Substitutions in a minibinder against Dps

The target was Dps, a DNA-binding ferritin-like protein.

Target sequence: MIEDLVSRVFAMRNAAHLAHWSTKSYAEHKALGKFYDELIDKIDSIIEAYQGWFGLIGEVRMIVMSKKDIAEAIRTDLTWMGANRDKICKKNTMMENLIDDLMQLYSTTHYKLVNLK

Starting binder sequence: SKEERRLKKLIAELKENIPIEKIFIPEDKQNVIDIKAKYPRLKASTEENGGERAEAAAQEIEEHKKYVVTLKKMLARAKRRLKQAKAELAEAQS

Co-folded model of the target and the binder:
Amino acid sequence: MIEDLVSRVFAMRNAAHLAHWSTKSYAEHKALGKFYDELIDKIDSIIEAYQGWFGLIGEVRMIVMSKKDIAEAIRTDLTWMGANRDKICKKNTMMENLIDDLMQLYSTTHYKLVNLK
Amino acid sequence: SKEERRLKKLIAELKENIPIEKIFIPEDKQNVIDIKAKYPRLKASTEENGGERAEAAAQEIEEHKKYVVTLKKMLARAKRRLKQAKAELAEAQS
């Protein structure tokens, strides 16, 4: 499960970076720039904690984001994370805090992309 | 102070995030309603992939339901963190 999270976050980071370059909206440009930068810091913290508690992660399959609309892509993966939070965290409180922080980043970015111009 | 700046930043972030996350609860509940309305037609479908589509819809319903539970937990935690951070800031300023 954790390897699937990493696959999704790396694909999202790349998709967000590309959307950051292609958008004509200054508000979206700023929101996406902050998003993909913070994504890397958050996934790094998550994986370091995970490996400290549970050992090295397995192979991560590199995937490409299939959705063209970055806000829709963020919303889809946010829903996936929420549904799989307990499987990812394995009842570890530190992992729950870190995953909640990642989900907050997705939530606030989605809100900004949808509601701010 | 450094601690006061940290607490002020945390409070501002929590005040921004809580109302945003609250918006997702009714949205995901509505998604469950919408999928359930389509689910009987998907399950009754005689198309070649009708069974797979029905299973995908059931999985999607379950994912949204689990996310609503997660959202409620996250909101409760965020509200507790905000209350604690406000109390800590007030003590640091006294």
């Amino acid at each position: 499960m954790i390897e699937d999270l990493v696959s999704r976050v790396f694909a999202m980071r790349n998709a967000a970076h590309l959307a950051h370059w292609s958008t004509k909206s200054y508000a979206e440009h700023k929101a996406l720039g902050k998003f993909y930068d913070e994504l890397i810091d958050k996934i790094d913290s998550i994986i370091e904690a995970y490996q400290g508690w549970f050992g090295l992660i397995g192979e991560v399959r590199m995937i490409v984001m299939s959705k063209k609309d970055i806000a829709e892509a963020i919303r889809t993966d946010l829903t996936w994370m929420g549904a799989n939070r307990d499987k990812i965290c394995k009842k570890n409180t530190m992992m729950e805090n870190l995953i909640d922080d990642l989900m907050q980043l997705y939530s606030t970015t989605h809100y900004k992309l949808v509601n701010l111009k | 102070s450094k601690e006061e700046r940290r607490l002020k930043k945390l409070i501002a972030e929590l005040k921004e995030n809580i109302p945003i996350e609250k918006i997702f609860i009714p949205e995901d509940k509505q998604n469950v309603i919408d999928i359930k309305a389509k689910y009987p037609r998907l399950k009754a479908s005689t198309e070649e992939n009708g069974g797979e589509r029905a299973e995908a819809a059931a999985q999607e319903i379950e994912e949204h339901k689990k996310y609503v539970v997660t959202l409620k937990k996250m909101l409760a935690r965020a509200k507790r963190r905000l209350k604690q951070a406000k109390a800590e800031l007030a003590e640091a300023q006294s």

All structures and outcomes below were predicted rather than measured, and real binding may differ.

Mutant 1. Glu16→Tyr + Lys66→Tyr + Thr70→Leu + Arg77→His. In the starting binder, Glu16 on helix 1 grazed target Lys112. On helix 2, Lys66 rested on target Ala83 near Lys87, Thr70 hydrogen-bonded to the backbone of target Gly82 and touched Arg85 and Met103, and Arg77 hydrogen-bonded to target Asn97. With these substitutions, binding was expected to decrease relative to the start. No reliable pose emerged to single out a cause, and the starting design remained the current lead.

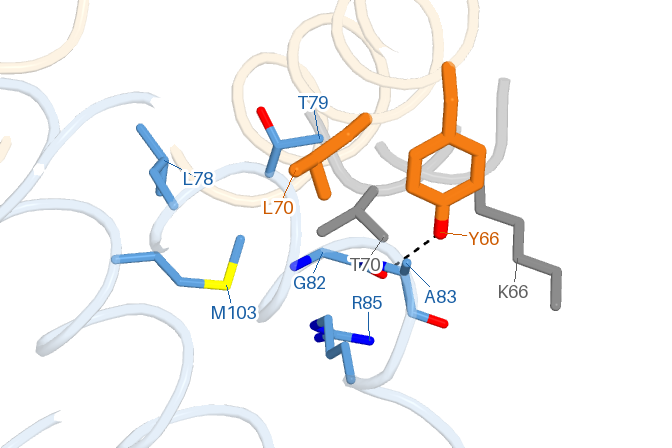
Thr70→Leu and Lys66→Tyr near target Gly82, Ala83, Arg85 and Met103, with old side chains gray, new ones orange and target residues blue. The close-ups each come from a single predicted structure, whose polar contacts are dashed; the text counts only contacts that most of the models share.

Mutant 2. His64→Lys + Tyr67→Lys + Met74→Arg + Arg77→Gly. His64 had touched target Thr79, and Tyr67 had covered target Leu78, Thr79, Gly82 and Met103. Met74 had lain against target Asp100 and Met103, and Arg77 against target Asn97. Our calculations indicated that the set disfavored complex formation. The binder could not be placed with confidence. Putting charges against a partly nonpolar surface may have been costly, as may putting glycine in a helix.

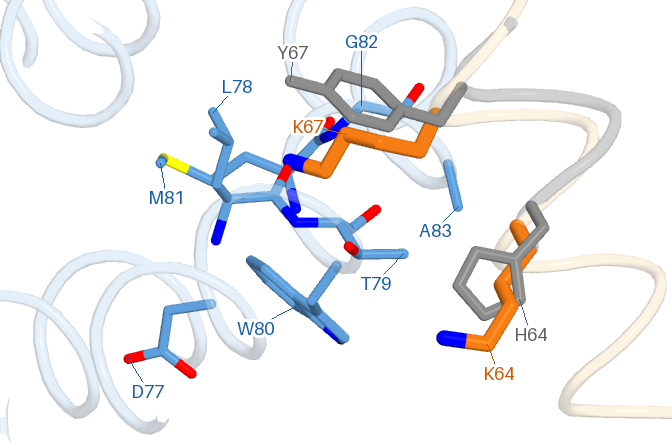
Tyr67→Lys and His64→Lys, laid onto the earlier design's pose, near target Leu78, Thr79, Gly82 and Ala83.

Mutant 3. Glu27→Asn. The glutamate, on helix 1, had formed a salt bridge with target Arg75. After the substitution, the binder was predicted to bind more loosely. Its position was uncertain, but a shorter, neutral amide cannot form that ion pair, which probably explained the loss.

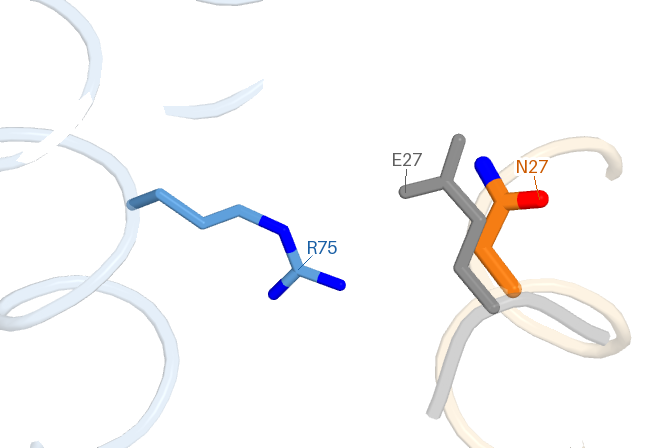
Glu27→Asn beside target Arg75.

Mutant 4. Logged Ile20→Ala, at a helix 1 position that had packed against target Ser107, Thr108 and Tyr111. Predicted affinity for the target: worsened. The model gave no dependable complex. The interface as it then stood may have relied on the nonpolar surface of isoleucine, most of which alanine lacks.

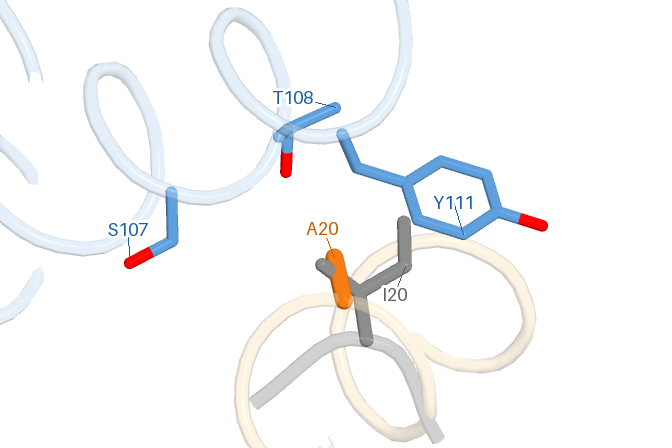
Ile20→Ala with target Ser107, Thr108 and Tyr111.

Mutant 5. Lys66→Asp + Met74→Phe. Lys66 had touched target Ala83, close to the positive charge of target Lys87, while Met74 had contacted target Asp100 and Met103. Benchmarked against the current lead, the mutant ranked lower for predicted binding. Its contacts could not be resolved. Any relief of charge repulsion was apparently outweighed, perhaps by aspartate's low helix propensity or by a rigid ring replacing flexible methionine.

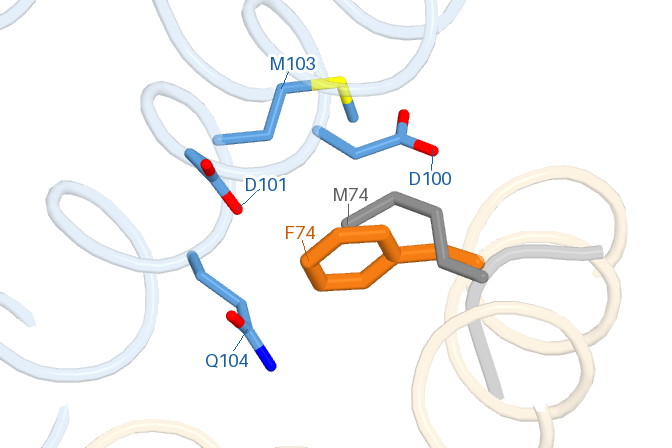
Met74→Phe with target Asp100, Asp101, Met103 and Gln104.

Mutant 6. Ile20→Asn + Glu21→His. Ile20 had sat against target Ser107, Thr108 and Tyr111, and Glu21 had hydrogen-bonded to target Gln104. The mutant was predicted to lose affinity. It had no well-defined pose. A polar amide may have suited the target's tyrosine ring poorly, or histidine may have missed the hydrogen bond.

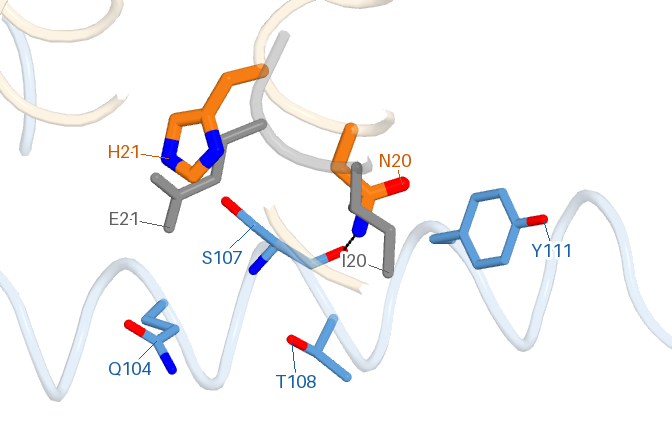
Ile20→Asn and Glu21→His facing target Gln104, Ser107, Thr108 and Tyr111.

Mutant 7. Glu21→Ala. This time the binder's hydrogen-bond partner for target Gln104 was changed alone. Binding was expected to decrease relative to the current lead, which was still the starting design. No trustworthy pose was obtained. Since a methyl side chain cannot hydrogen-bond, the result suggested that the polar contact mattered.

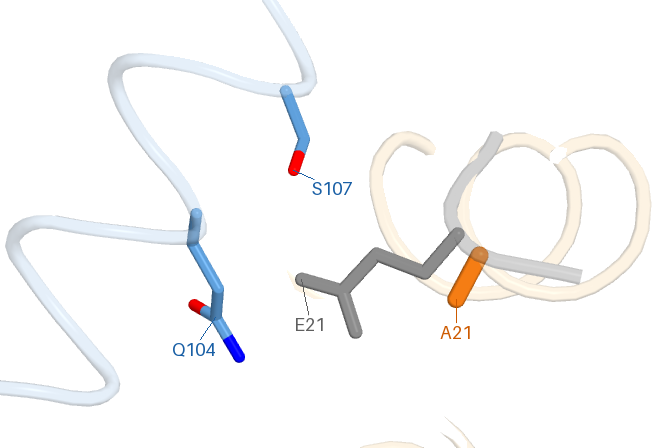
Glu21→Ala near target Gln104 and Ser107.

Mutant 8. Thr70→Trp. The threonine had hydrogen-bonded to the backbone of target Gly82 and nestled against target Arg85 and Met103. Our calculations indicated that the substitution favored complex formation, and this mutant became the current lead. The pose shifted, with Trp70 hydrogen-bonding to target Asp100 and lying across target Met103, Gln104 and Ser107. Binder Phe24 moved from target Arg75 and Ser107 onto Tyr111, and binder Ile20 left target Ser107. Binder Glu63 and Tyr67 picked up target Thr79 and Arg75, respectively. The indole probably helped by offering both a broad packing face and an NH donor for the carboxylate.

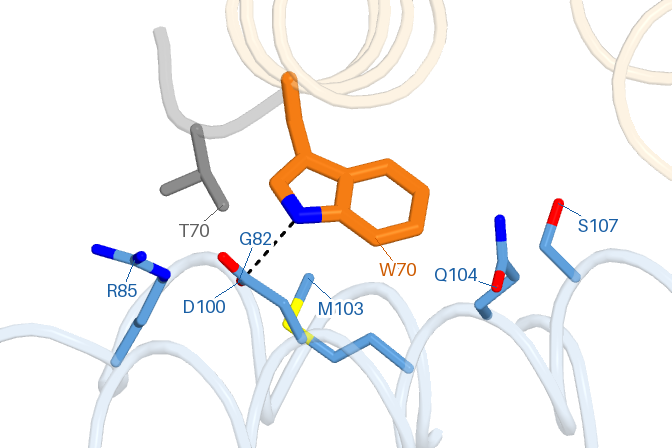
Thr70→Trp among target Gly82, Arg85, Asp100, Met103, Gln104 and Ser107.

Mutant 9. Tyr67→Gln. In the new pose, the tyrosine had leaned on target Arg75 and Leu78 and hydrogen-bonded to target Ser107. After the substitution, the binder was predicted to bind far more loosely, and it could not be reliably positioned. Glutamine can still hydrogen-bond, so the likelier deficit was hydrophobic contact with target Leu78.

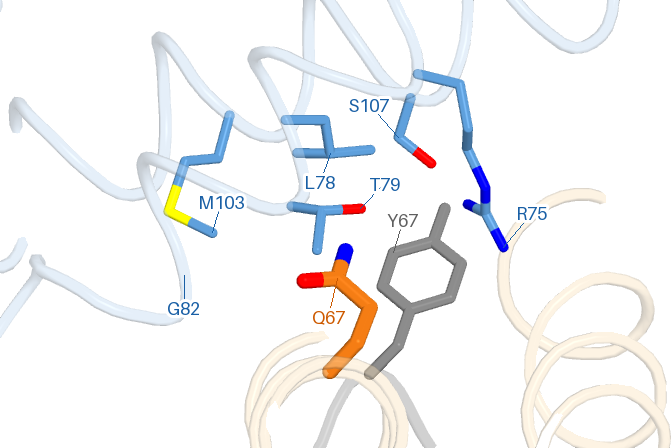
Tyr67→Gln near target Arg75, Leu78, Met103 and Ser107.

Mutant 10. Logged Glu21→Asp, which shortened the side chain bonded to target Gln104 by one methylene. Predicted affinity for the target: greatly improved. The mutant, carrying Trp70 and Asp21, became the current lead. Asp21 kept the hydrogen bond, binder Asn17 gained one to target Thr108, and binder Arg81 formed a salt bridge with target Asp101, as it had in the starting design. The shorter side chain may have let helix 1 settle more snugly while giving up less flexibility on binding.

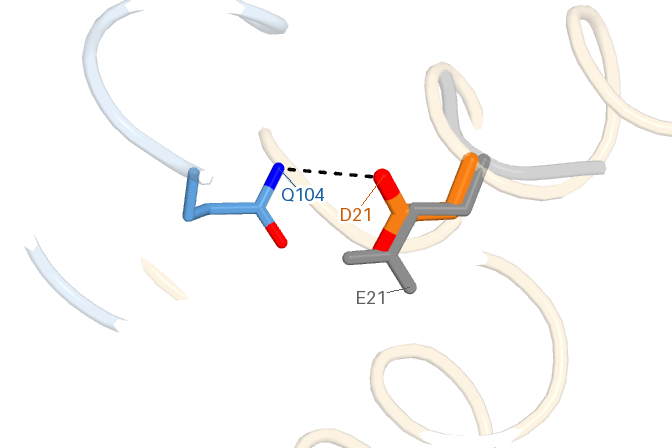
Glu21→Asp beside target Gln104.

Mutant 11. Asp21→Asn + Leu71→Lys. Asp21 had hydrogen-bonded to target Gln104, and Leu71 on helix 2 had only brushed target Ser107. Benchmarked against the current lead, the mutant ranked far lower for predicted binding. Asn21 preserved the hydrogen bond, whereas Lys71 brought a positive charge near target Arg75. That repulsion was the more plausible cause, although the lysine was not tested alone.

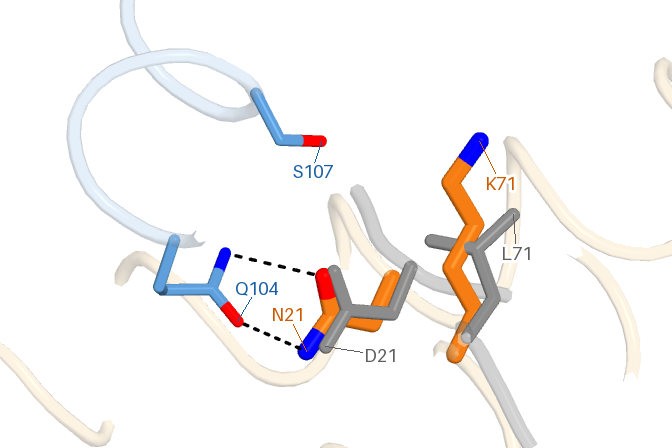
Asp21→Asn and Leu71→Lys with target Gln104 and Ser107.

Mutant 12. Asn17→Gly. The asparagine, on helix 1, had touched target Gln104 and hydrogen-bonded to target Thr108. The mutant was predicted to lose a great deal of affinity, and no convincing complex was modelled. Removing the side chain presumably cost both contacts, and glycine may also have loosened the helix.

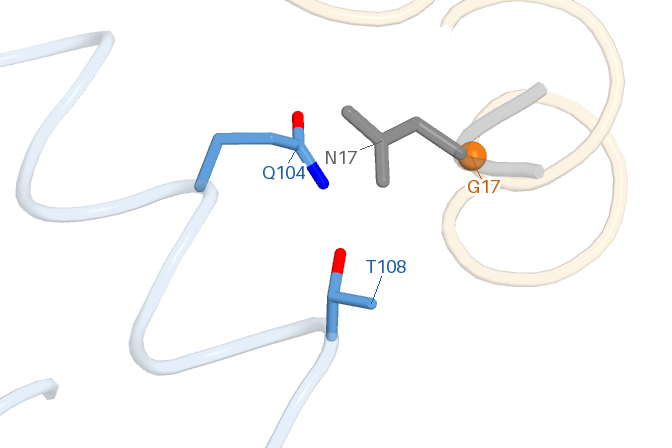
Asn17→Gly with target Gln104 and Thr108.

Mutant 13. Ile20→Thr + Asp21→Ser + Lys73→Trp + Arg77→Asp. Ile20 had contacted target Thr108 and Tyr111, and Asp21 had bonded to target Gln104. Lys73 had sat near the like-charged target Arg85, while Arg77 had by now paired with target Asp101. Binding was expected to decrease sharply relative to the current lead. The pose was too uncertain to interpret. Turning a salt bridge into a pair of facing acids was one possible cause, though the other substitutions could have contributed.

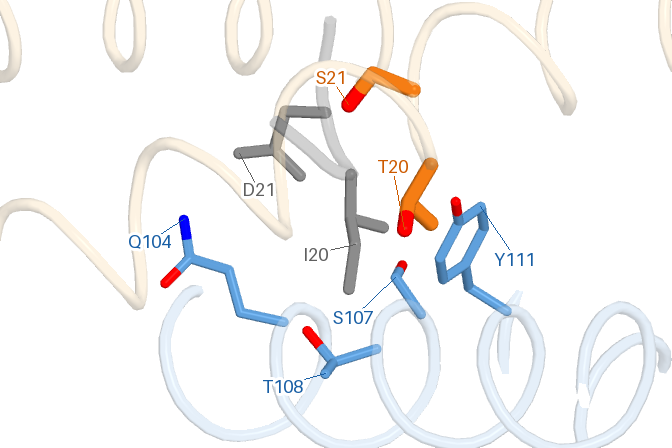
Ile20→Thr and Asp21→Ser facing target Gln104, Ser107, Thr108 and Tyr111.

Mutant 14. Lys66→Tyr + Leu71→Gln. Lys66 had hydrogen-bonded to the backbone of target Gly82, and Leu71 had made marginal contact with target Ser107. Our calculations indicated that the pair strongly disfavored complex formation. Tyr66 rested on target Gly82 without the hydrogen bond, and Gln71 stayed marginal. Binder Tyr67 traded its bond to target Ser107 for bonds to the backbone of target Leu78 and Thr79. Binder Phe24 reached target Ser107, and binder Lys73 was no longer near target Arg85. These mixed changes did not explain so large a drop.

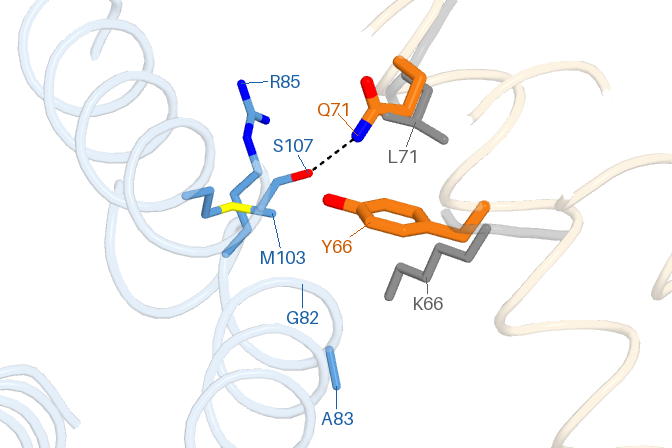
Lys66→Tyr and Leu71→Gln near target Gly82, Ala83, Arg85, Met103 and Ser107.

Mutant 15. Ile20→Pro. The isoleucine had packed against target Thr108 and Tyr111. After the substitution, the binder was predicted to bind more loosely. Pro20 kept only the Tyr111 contact, binder Phe24 gained target His110, and binder Asp21 lost its hydrogen bond to target Gln104. Proline probably distorted helix 1 enough to misalign its neighbor.

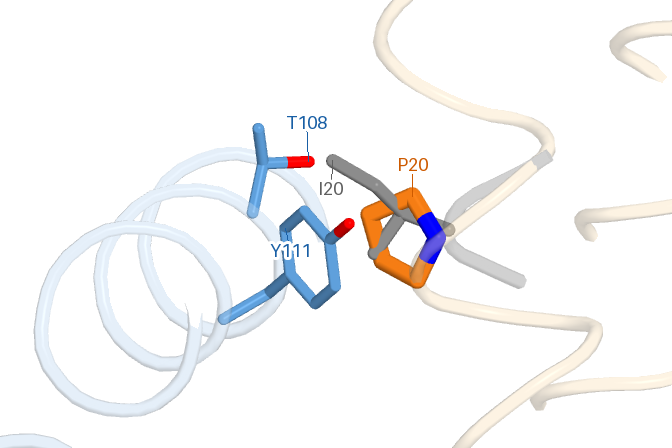
Ile20→Pro with target Thr108 and Tyr111.

Mutant 16. Logged Asp21→Asn + Phe24→Met, both on helix 1. Asp21 had bonded to target Gln104, and Phe24 had rested on target Tyr111. Predicted affinity for the target: improved. Both substitutions passed into the current lead. Asn21 held the hydrogen bond, and Met24 touched target Ser107 as well as Tyr111. Flexible methionine may have followed the surface better than a ring, but neither substitution was isolated. The presence of Asn21 here also strengthened the suspicion that Lys71 had been the liability in mutant 11.

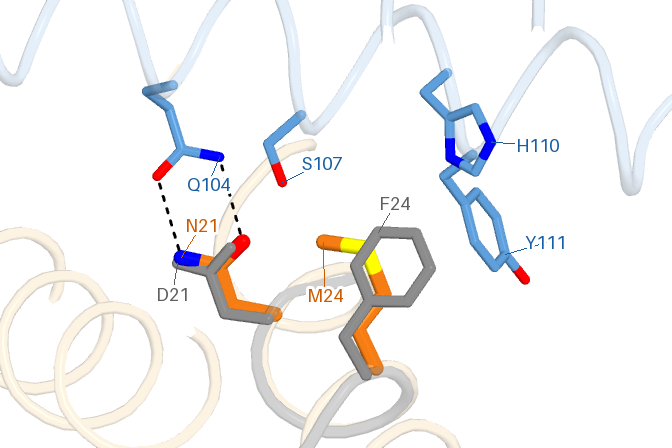
Phe24→Met and Asp21→Asn with target Gln104, Ser107, His110 and Tyr111.

Mutant 17. Ile20→Ala + Asp28→Glu + Tyr67→Leu + Ala92→Val. Ile20 had touched target Thr108 and Tyr111, and Tyr67 had contacted target Arg75 and Leu78 and bonded to target Ser107. Neither Asp28 nor Ala92 had a consistent partner in the current lead. Benchmarked against that design, the mutant ranked higher for predicted binding, and all four substitutions were kept. In a shifted pose, Ala20 retained both contacts, Glu28 formed a salt bridge with target Arg75, Leu67 packed against target Leu78, and Val92 made no lasting contact. Binder Pro19 reached target Tyr111, and binder Asn21 added a hydrogen bond to target Ser107. Binder Met24 moved from target Ser107 and Tyr111 to Arg75, while binder Trp70 left target Ser107. The new ion pair and the reseating of helix 1 plausibly helped, though no single substitution could be credited. Ala20, unfavorable alone in mutant 4, was either better suited to this pose or offset by the other changes.

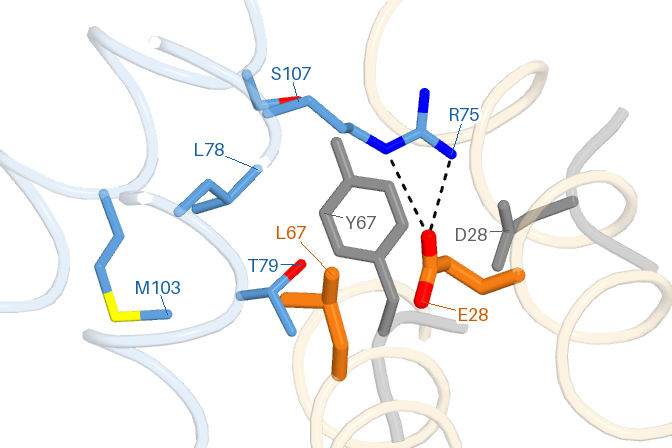
Tyr67→Leu and Asp28→Glu near target Arg75, Leu78, Thr79, Met103 and Ser107.

Mutant 17 was the best design overall, with a confidently modelled interface and far better predicted binding than the start. Its net changes were Ile20→Ala + Glu21→Asn + Phe24→Met + Asp28→Glu + Tyr67→Leu + Thr70→Trp + Ala92→Val.

Final binder sequence: SKEERRLKKLIAELKENIPANKIMIPEEKQNVIDIKAKYPRLKASTEENGGERAEAAAQEIEEHKKLVVWLKKMLARAKRRLKQAKAELAEVQS

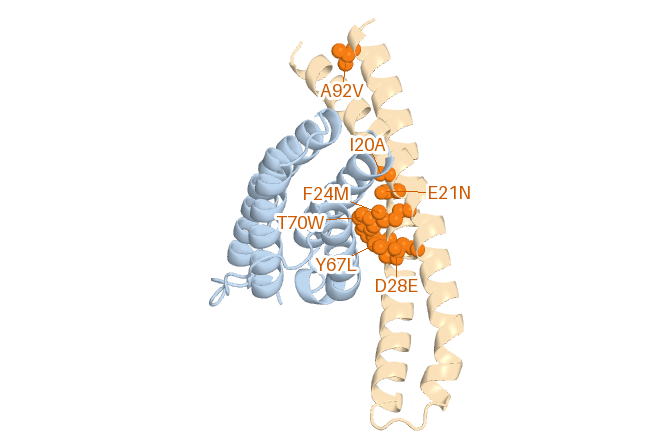
The whole final complex, with the target pale blue, the binder pale orange and side chains that differ from the start shown as orange spheres.

On binder helix 1, the predictions favored short polar side chains: asparagine at 17 for target Thr108, and aspartate or asparagine at 21 for target Gln104. Nonpolar binder residues at 19, 20 and 23 gathered around target Tyr111, with the acceptable size at 20 apparently depending on context. In the best design, methionine at 24 met target Arg75, Leu78 and His110, glutamates at 27 and 28 paired with target Arg75, and glutamate at 16 paired with target Lys112. On helix 2, the predictions favored tryptophan at 70, covering target Met103 and Gln104 and bonding to Asp100, and a hydrophobic side chain at 67 against target Leu78.

As single substitutions in the binder, the predictions disfavored glycine at 17, proline at 20, alanine at 21, asparagine at 27 and glutamine at 67, along with alanine at 20 in the starting design. Less certainly, because the evidence came only from combined substitutions, they argued against replacing binder Lys66, Met74 or Arg77, and against a polar residue at 71, particularly a positive one near target Arg75.